Student: The target is a cation transporter from Deferribacterales, possibly a single domain of it, and the binder is an antibody Fv.

Target: MLEDLIAAKKYVTVAHHVEGRIRLKVDPSVVKDPVSKKLEHISSSLPGVLDTRVNIMARSVVIRYDPNIIDPKTFEKLITTKDTEVCREILKRYEDTYLQS

Starting design: VH: DVQLQESGPSLVKPSQTLSLTCSVTGDSVTNGLWSWIRKFPGNRLEYMGYVFYSGRIYYNPSLKSRISITRDTSKNQYYLDLNSVTTEDTATYYCANGQTFYWGQGTLVTVSA VL: DIVLTQSPATLSVTPGNSVSLSCRASQSVRQYLHWYQQKSHESPRLLIKAADSLESGIPSRFSGSGSGTDFTLSINSVETEDFGMYFCQQNVKLPWTFGGGTKLEIK

Here is the predicted structure of the unmutated complex.
Amino acid sequence: MLEDLIAAKKYVTVAHHVEGRIRLKVDPSVVKDPVSKKLEHISSSLPGVLDTRVNIMARSVVIRYDPNIIDPKTFEKLITTKDTEVCREILKRYEDTYLQS
Amino acid sequence: DVQLQESGPSLVKPSQTLSLTCSVTGDSVTNGLWSWIRKFPGNRLEYMGYVFYSGRIYYNPSLKSRISITRDTSKNQYYLDLNSVTTEDTATYYCANGQTFYWGQGTLVTVSA
Amino acid sequence: DIVLTQSPATLSVTPGNSVSLSCRASQSVRQYLHWYQQKSHESPRLLIKAADSLESGIPSRFSGSGSGTDFTLSINSVETEDFGMYFCQQNVKLPWTFGGGTKLEIK
Repeated sequence: MLEDLIAAKKYVTVAHHVEGRIRLKVDPSVVKDPVSKKLEHISSSLPGVLDTRVNIMARSVVIRYDPNIIDPKTFEKLITTKDTEVCREILKRYEDTYLQS
Repeated sequence: DVQLQESGPSLVKPSQTLSLTCSVTGDSVTNGLWSWIRKFPGNRLEYMGYVFYSGRIYYNPSLKSRISITRDTSKNQYYLDLNSVTTEDTATYYCANGQTFYWGQGTLVTVSA
Repeated sequence: DIVLTQSPATLSVTPGNSVSLSCRASQSVRQYLHWYQQKSHESPRLLIKAADSLESGIPSRFSGSGSGTDFTLSINSVETEDFGMYFCQQNVKLPWTFGGGTKLEIK
């Protein structure tokens, strides 16, 4: 998860983000990276992600999520930050929510 | 892609411990959410427990303190121990990845005298 | 625990006809309801995730709908390979739970 997220983040930028739906622009060079085969699974592994549609030919990834579980600003930070420890803490916070429910 | 394979005994006597191994290929056992699920005769499915991103474990309260889940990162495996089994623990046991929704093949374990 | 109640328990259908399978949750699971198919001697296969999102590789005759507590799996023009067990599953609250299943069988 964390390692795959870090690898994938090099190839994506946020194109459009509204509450509950984020669209990422994908650098086509990702096709040469093994992570390209994991793009759909990386986002789907987060509690609160509802659906992920990957279209590398269209250079697009669209993620639908539940904003009551995933805070929109935190989710964008998870995708855009280059700080591995910020990523780890965000992922741990999502896990803690499940363990306390 | 990720592949999971269950292994262990197919027959366990009442009061013994049922011990199963899940072997994972194509991903690290430390990289995600890994679970044990069982299917009883009559098609009832039950999540038994989960290993989370941090290595923390949640056990289904229905199993109380009978269950233990551990992992071995050097072998890329995770394990199920179910103590004090009865004939009611007869089921097909699956390991599964909770993020990709992939399941192992399943292994039938019969608890019988 | 969140209880998922599937109905009917058994559904007999002639190939070519369409069917709907019901899953009701004891409390809201919002969109976190998934549908699986399990044929004899196979592992469950994901059909629909998040109530209405068709999994890659699943025929378009399968569709899902609903939110909250009421969910439906629809199969347009049932084919012979569709017979088997169907389960709903929620992953909003631990422990994650499954419905009791619907057996789809030939009429």

How does it sit?

Tutor: All structures and outcomes here come from computation, not experiment. Numbering is sequential along each chain; binder residues carry HC (heavy chain) or LC (light chain), and unmarked residues are the target's. HC F52 and LC L94 rest against Y98 and L99 on the C-terminal helix, while HC R56 pairs with D96. LC Y32 covers G48, L50 and I69, and LC R30 and LC D52 form salt bridges with D66 and R64. This design is our first template.

Student: What does LC L94R, in CDR-L3, do?

Tutor: Computed binding goes down. The leucine packs against Y98 and L99, whereas the arginine variant has no reliable pose, so contacts cannot show why.

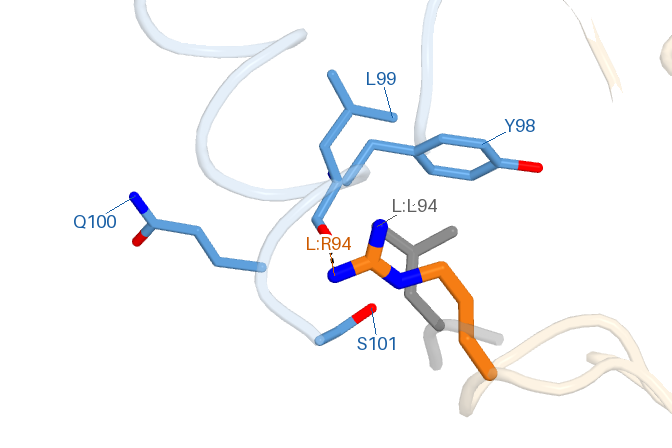
LC L94R near Y98 and L99, with the old side chain gray, the new one orange and target residues blue. Dashes in these pictures mark polar contacts in a single prediction; only those that persist from model to model count as bonds in the text.

Student: And HC F52W/Y58N, in CDR-H2?

Tutor: Predicted affinity increases greatly. HC W52 keeps the phenylalanine's contacts with E95, Y98 and L99, reaches P47 and Y94, and hydrogen-bonds to the S45 backbone. HC N58 only grazes L99, where the tyrosine packs. The larger ring plausibly fills this hydrophobic patch better, though the swaps share the credit. Both enter the template.

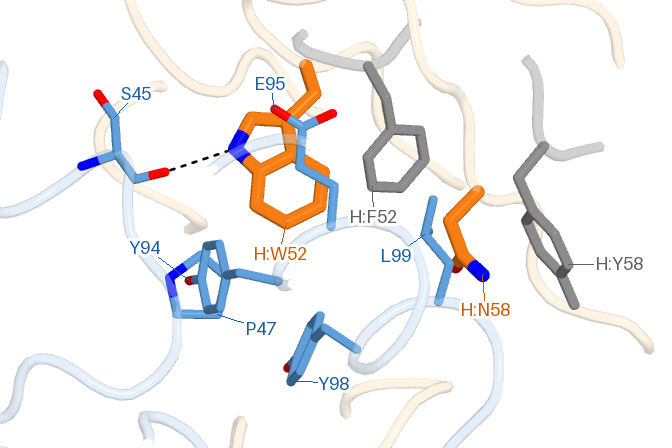
HC F52W/Y58N with S45, P47, Y94, E95, Y98 and L99.

Student: What about LC L94R on this template?

Tutor: It is predicted to be very damaging. Again, leucine's packing on Y98 and L99 gives way to an uncertain pose, and the leucine stays.

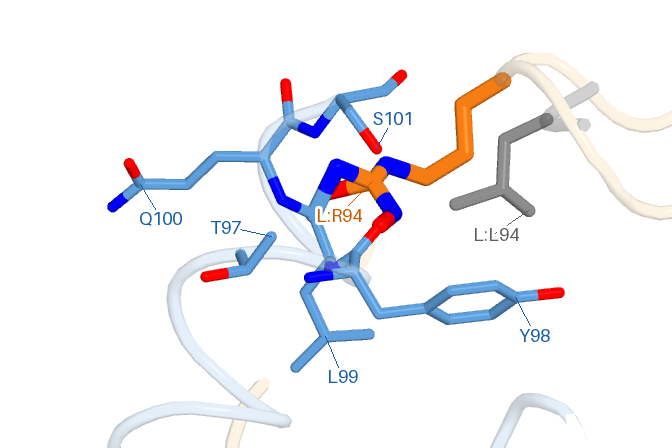
LC L94R beside Y98, L99 and Q100.

Student: How does HC I57V with LC S53D fare?

Tutor: The design is predicted to bind far more weakly. Either residue at HC 57 hardly reaches L99. In CDR-L2, LC S53 hydrogen-bonds to D51 and R53; aspartate makes a salt bridge with R53 but puts negative charge beside D51. Repulsion may contribute, as the pose shifts and LC R30 loses D66.

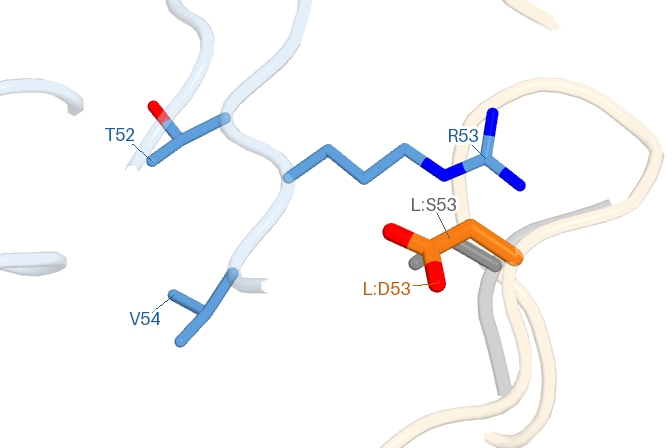
LC S53D near T52, R53 and V54, with the old binder laid onto the new pose.

Student: Next, LC Y32N/L94R?

Tutor: That pair is predicted to be advantageous and joins the template. In CDR-L1, LC N32 trades the tyrosine's packing and backbone hydrogen bonds around G48 for a hydrogen bond to D66. LC R94 packs on Y98 and L99, as leucine does, and also hydrogen-bonds to their backbone. Since the arginine alone is unfavorable, it appears to need the smaller residue at LC 32.

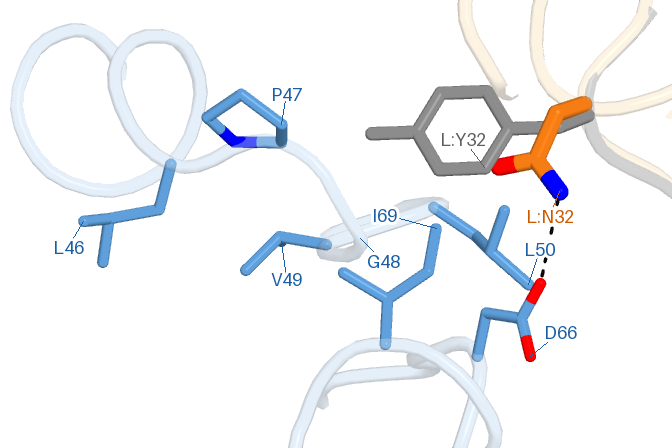
LC Y32N with P47, G48, V49, L50, D66 and I69.

Student: What happens with LC N32K/K49R?

Tutor: Computed binding goes down sharply. In the template, LC N32 bonds to D66, and framework residue LC K49 forms salt bridges with E40 and D51. Positive side chains might seem to suit these acids, but no dependable pose emerges, leaving the cause unclear.

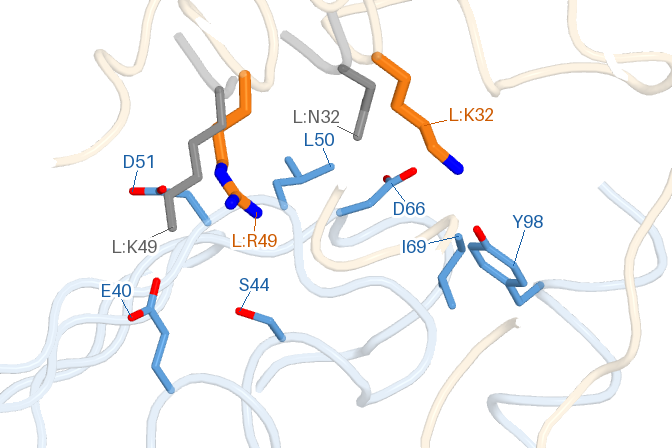
LC N32K/K49R with E40, D51 and D66.

Student: And HC W52F/R56K?

Tutor: Predicted affinity decreases. Phenylalanine keeps E95 and Y98 but loses P47, Y94, L99 and the S45 hydrogen bond. Arginine bridges both E95 and D96, lysine only D96. The tryptophan's broad ring and the arginine's forked tip may both matter.

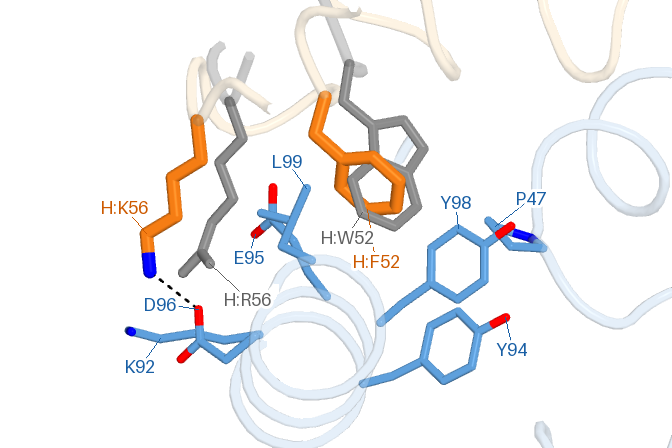
HC W52F/R56K with P47, Y94, E95, D96, Y98 and L99.

Student: What if HC R56K comes with LC S53A?

Tutor: This is predicted to be harmful. Lysine again lacks the E95 salt bridge, and here also leaves L99. Alanine still touches D51 but has no hydroxyl to bond with D51 and R64. Either loss could be responsible.

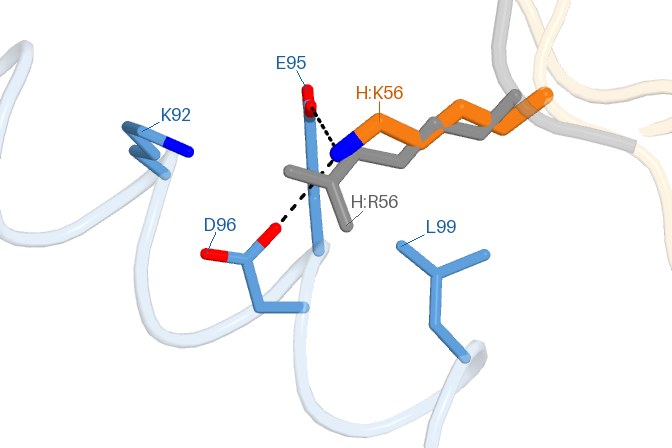
HC R56K among K92, E95, D96 and L99.

Student: How about HC L33F, in CDR-H1, with LC V92I?

Tutor: The pair is predicted to be strongly damaging. Their own contacts explain little: HC 33 still packs on P47, and LC 92 still just brushes I69. However, HC W52 loses its bond to S45 and HC Y53 lets go of E95, so added bulk may disturb the neighbors.

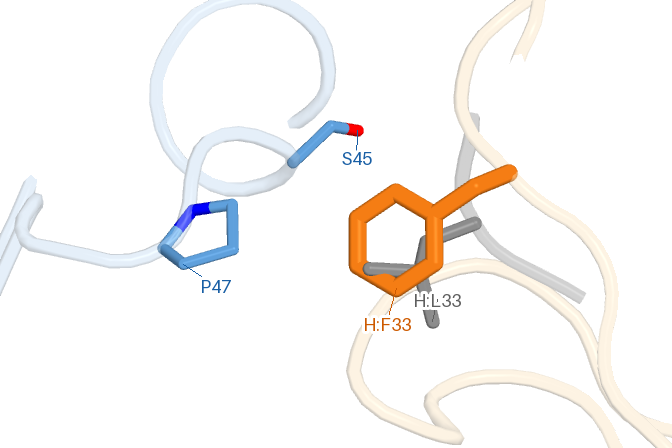
HC L33F beside S45 and P47.

Student: And HC L33Y/R56D?

Tutor: Predicted affinity decreases steeply. The swaps replace the leucine on P47 and the arginine bridging E95 and D96. Aspartate would presumably repel those acids, but without a trustworthy pose that remains a guess.

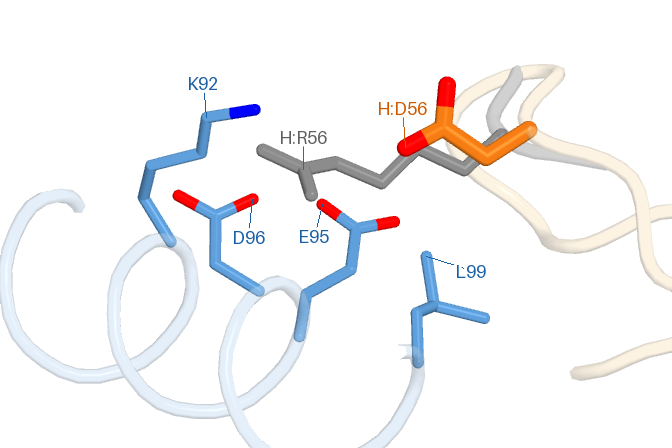
HC R56D near K92, E95, D96 and L99.

Student: What does HC N31D/S54R do?

Tutor: It is predicted to bind much more weakly. HC D31 keeps the asparagine's bond to the M1 backbone, but a hydrogen bond to D4 becomes a meeting of like charges. HC S54 hydrogen-bonds to E95, whereas arginine scarcely touches it despite the opposite charge. Short, neutral donors seem to fit these spots better.

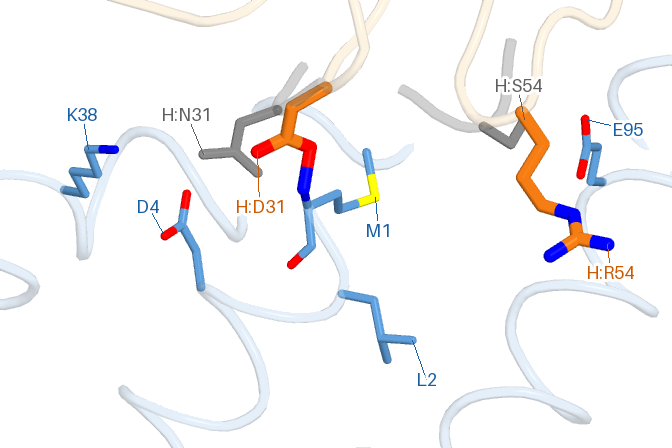
HC N31D/S54R with M1, D4 and E95.

Student: Then HC Y53N/Y102G?

Tutor: Computed binding goes down a long way. HC Y53 packs on M1 and E95 and hydrogen-bonds to E95; asparagine hardly reaches either. In CDR-H3, HC Y102 only skims E40, and glycine makes no lasting contact. The missing ring at HC 53 is the more visible loss, though glycine may also loosen its loop.

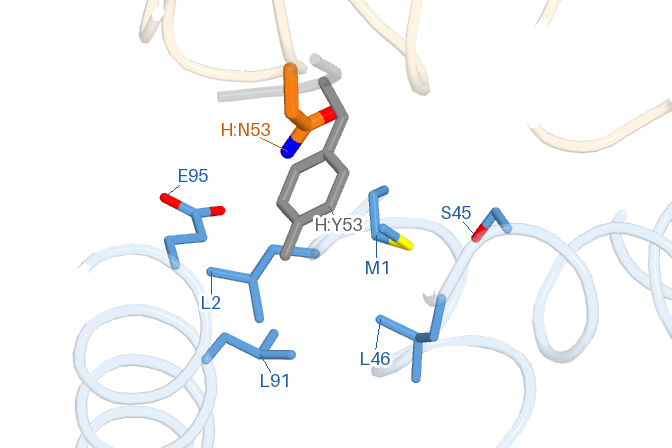
HC Y53N with M1, L2, L91 and E95.

Student: What about LC P95H, in CDR-L3?

Tutor: It is predicted to be helpful and is carried forward. Neither residue touches the target consistently, so the effect is probably indirect, perhaps through loop shape. The LC N91 backbone bonds to Y98, HC Y53 packs on L91 and HC F101 on S44, although the HC W52 bond to S45 and the LC K49 bridge to D51 disappear.

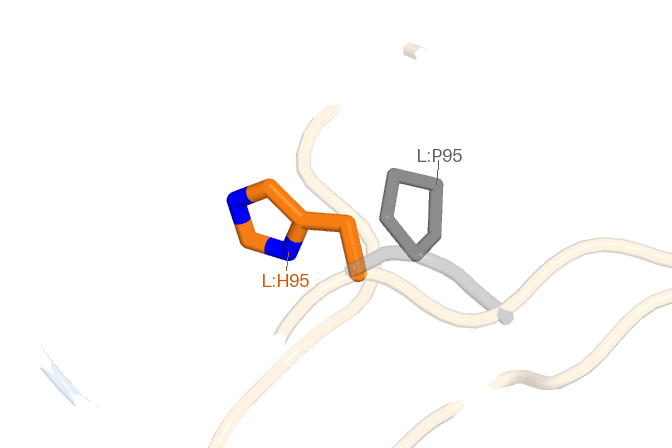
LC P95H, with no target residue close enough to be drawn.

Student: And HC F101Y with LC L54V?

Tutor: These are predicted to be tolerated, with essentially no change, and the template stays. Tyrosine gives up the packing on S44 and only grazes E40, while neither residue at LC 54 holds a target contact. The S44 contact looks dispensable.

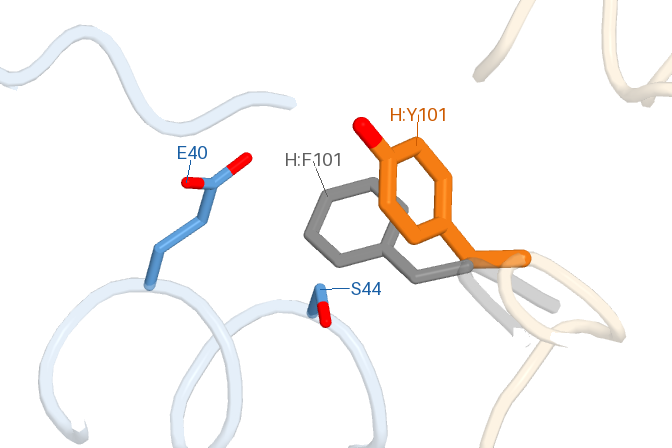
HC F101Y near E40 and S44.

Student: How does HC F101L with LC N32F do?

Tutor: Predicted affinity decreases. Leucine leaves S44 with no replacement contact. LC F32 packs on G48, L50, D66 and I69 but cannot make the asparagine's hydrogen bond to D66. That fits a preference for a small polar residue here when LC R94 is present, although the leucine may contribute.

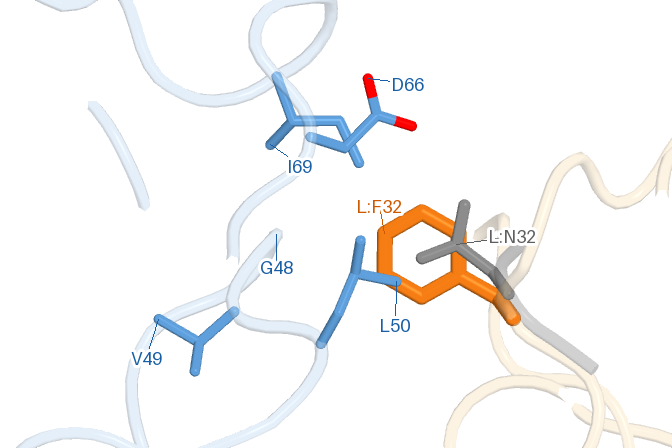
LC N32F with G48, L50, D66 and I69.

Student: Which design comes out best?

Tutor: The one carrying HC F52W/Y58N and LC Y32N/L94R/P95H. It is predicted to bind far more tightly than the start, with a confidently modelled interface.

Final design: VH: DVQLQESGPSLVKPSQTLSLTCSVTGDSVTNGLWSWIRKFPGNRLEYMGYVWYSGRINYNPSLKSRISITRDTSKNQYYLDLNSVTTEDTATYYCANGQTFYWGQGTLVTVSA VL: DIVLTQSPATLSVTPGNSVSLSCRASQSVRQNLHWYQQKSHESPRLLIKAADSLESGIPSRFSGSGSGTDFTLSINSVETEDFGMYFCQQNVKRHWTFGGGTKLEIK

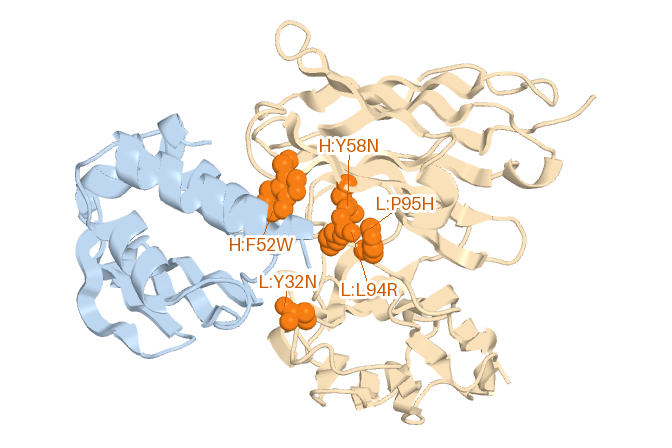
The final complex, with the target pale blue, the binder pale orange and side chains that differ from the start as orange spheres.

Student: So what does this target want from a binder?

Tutor: The predictions favor a large aromatic at HC 52, spanning P47 and the helix face of Y94, Y98 and L99. Around it they favor tyrosine at HC 53 and serine at HC 54 for E95, arginine at HC 56 for E95 and D96, and leucine at HC 33 against P47. On the light chain, they favor asparagine at LC 32 for D66 together with arginine at LC 94 along Y98 and L99, plus histidine at LC 95 and serine at LC 53.

They disfavor LC R94 while LC 32 is tyrosine. Judging from paired swaps, they also argue against acidic side chains facing D4, D51 or E95 and D96, aromatics at HC 33, and smaller residues at HC 52, HC 53 or HC 56.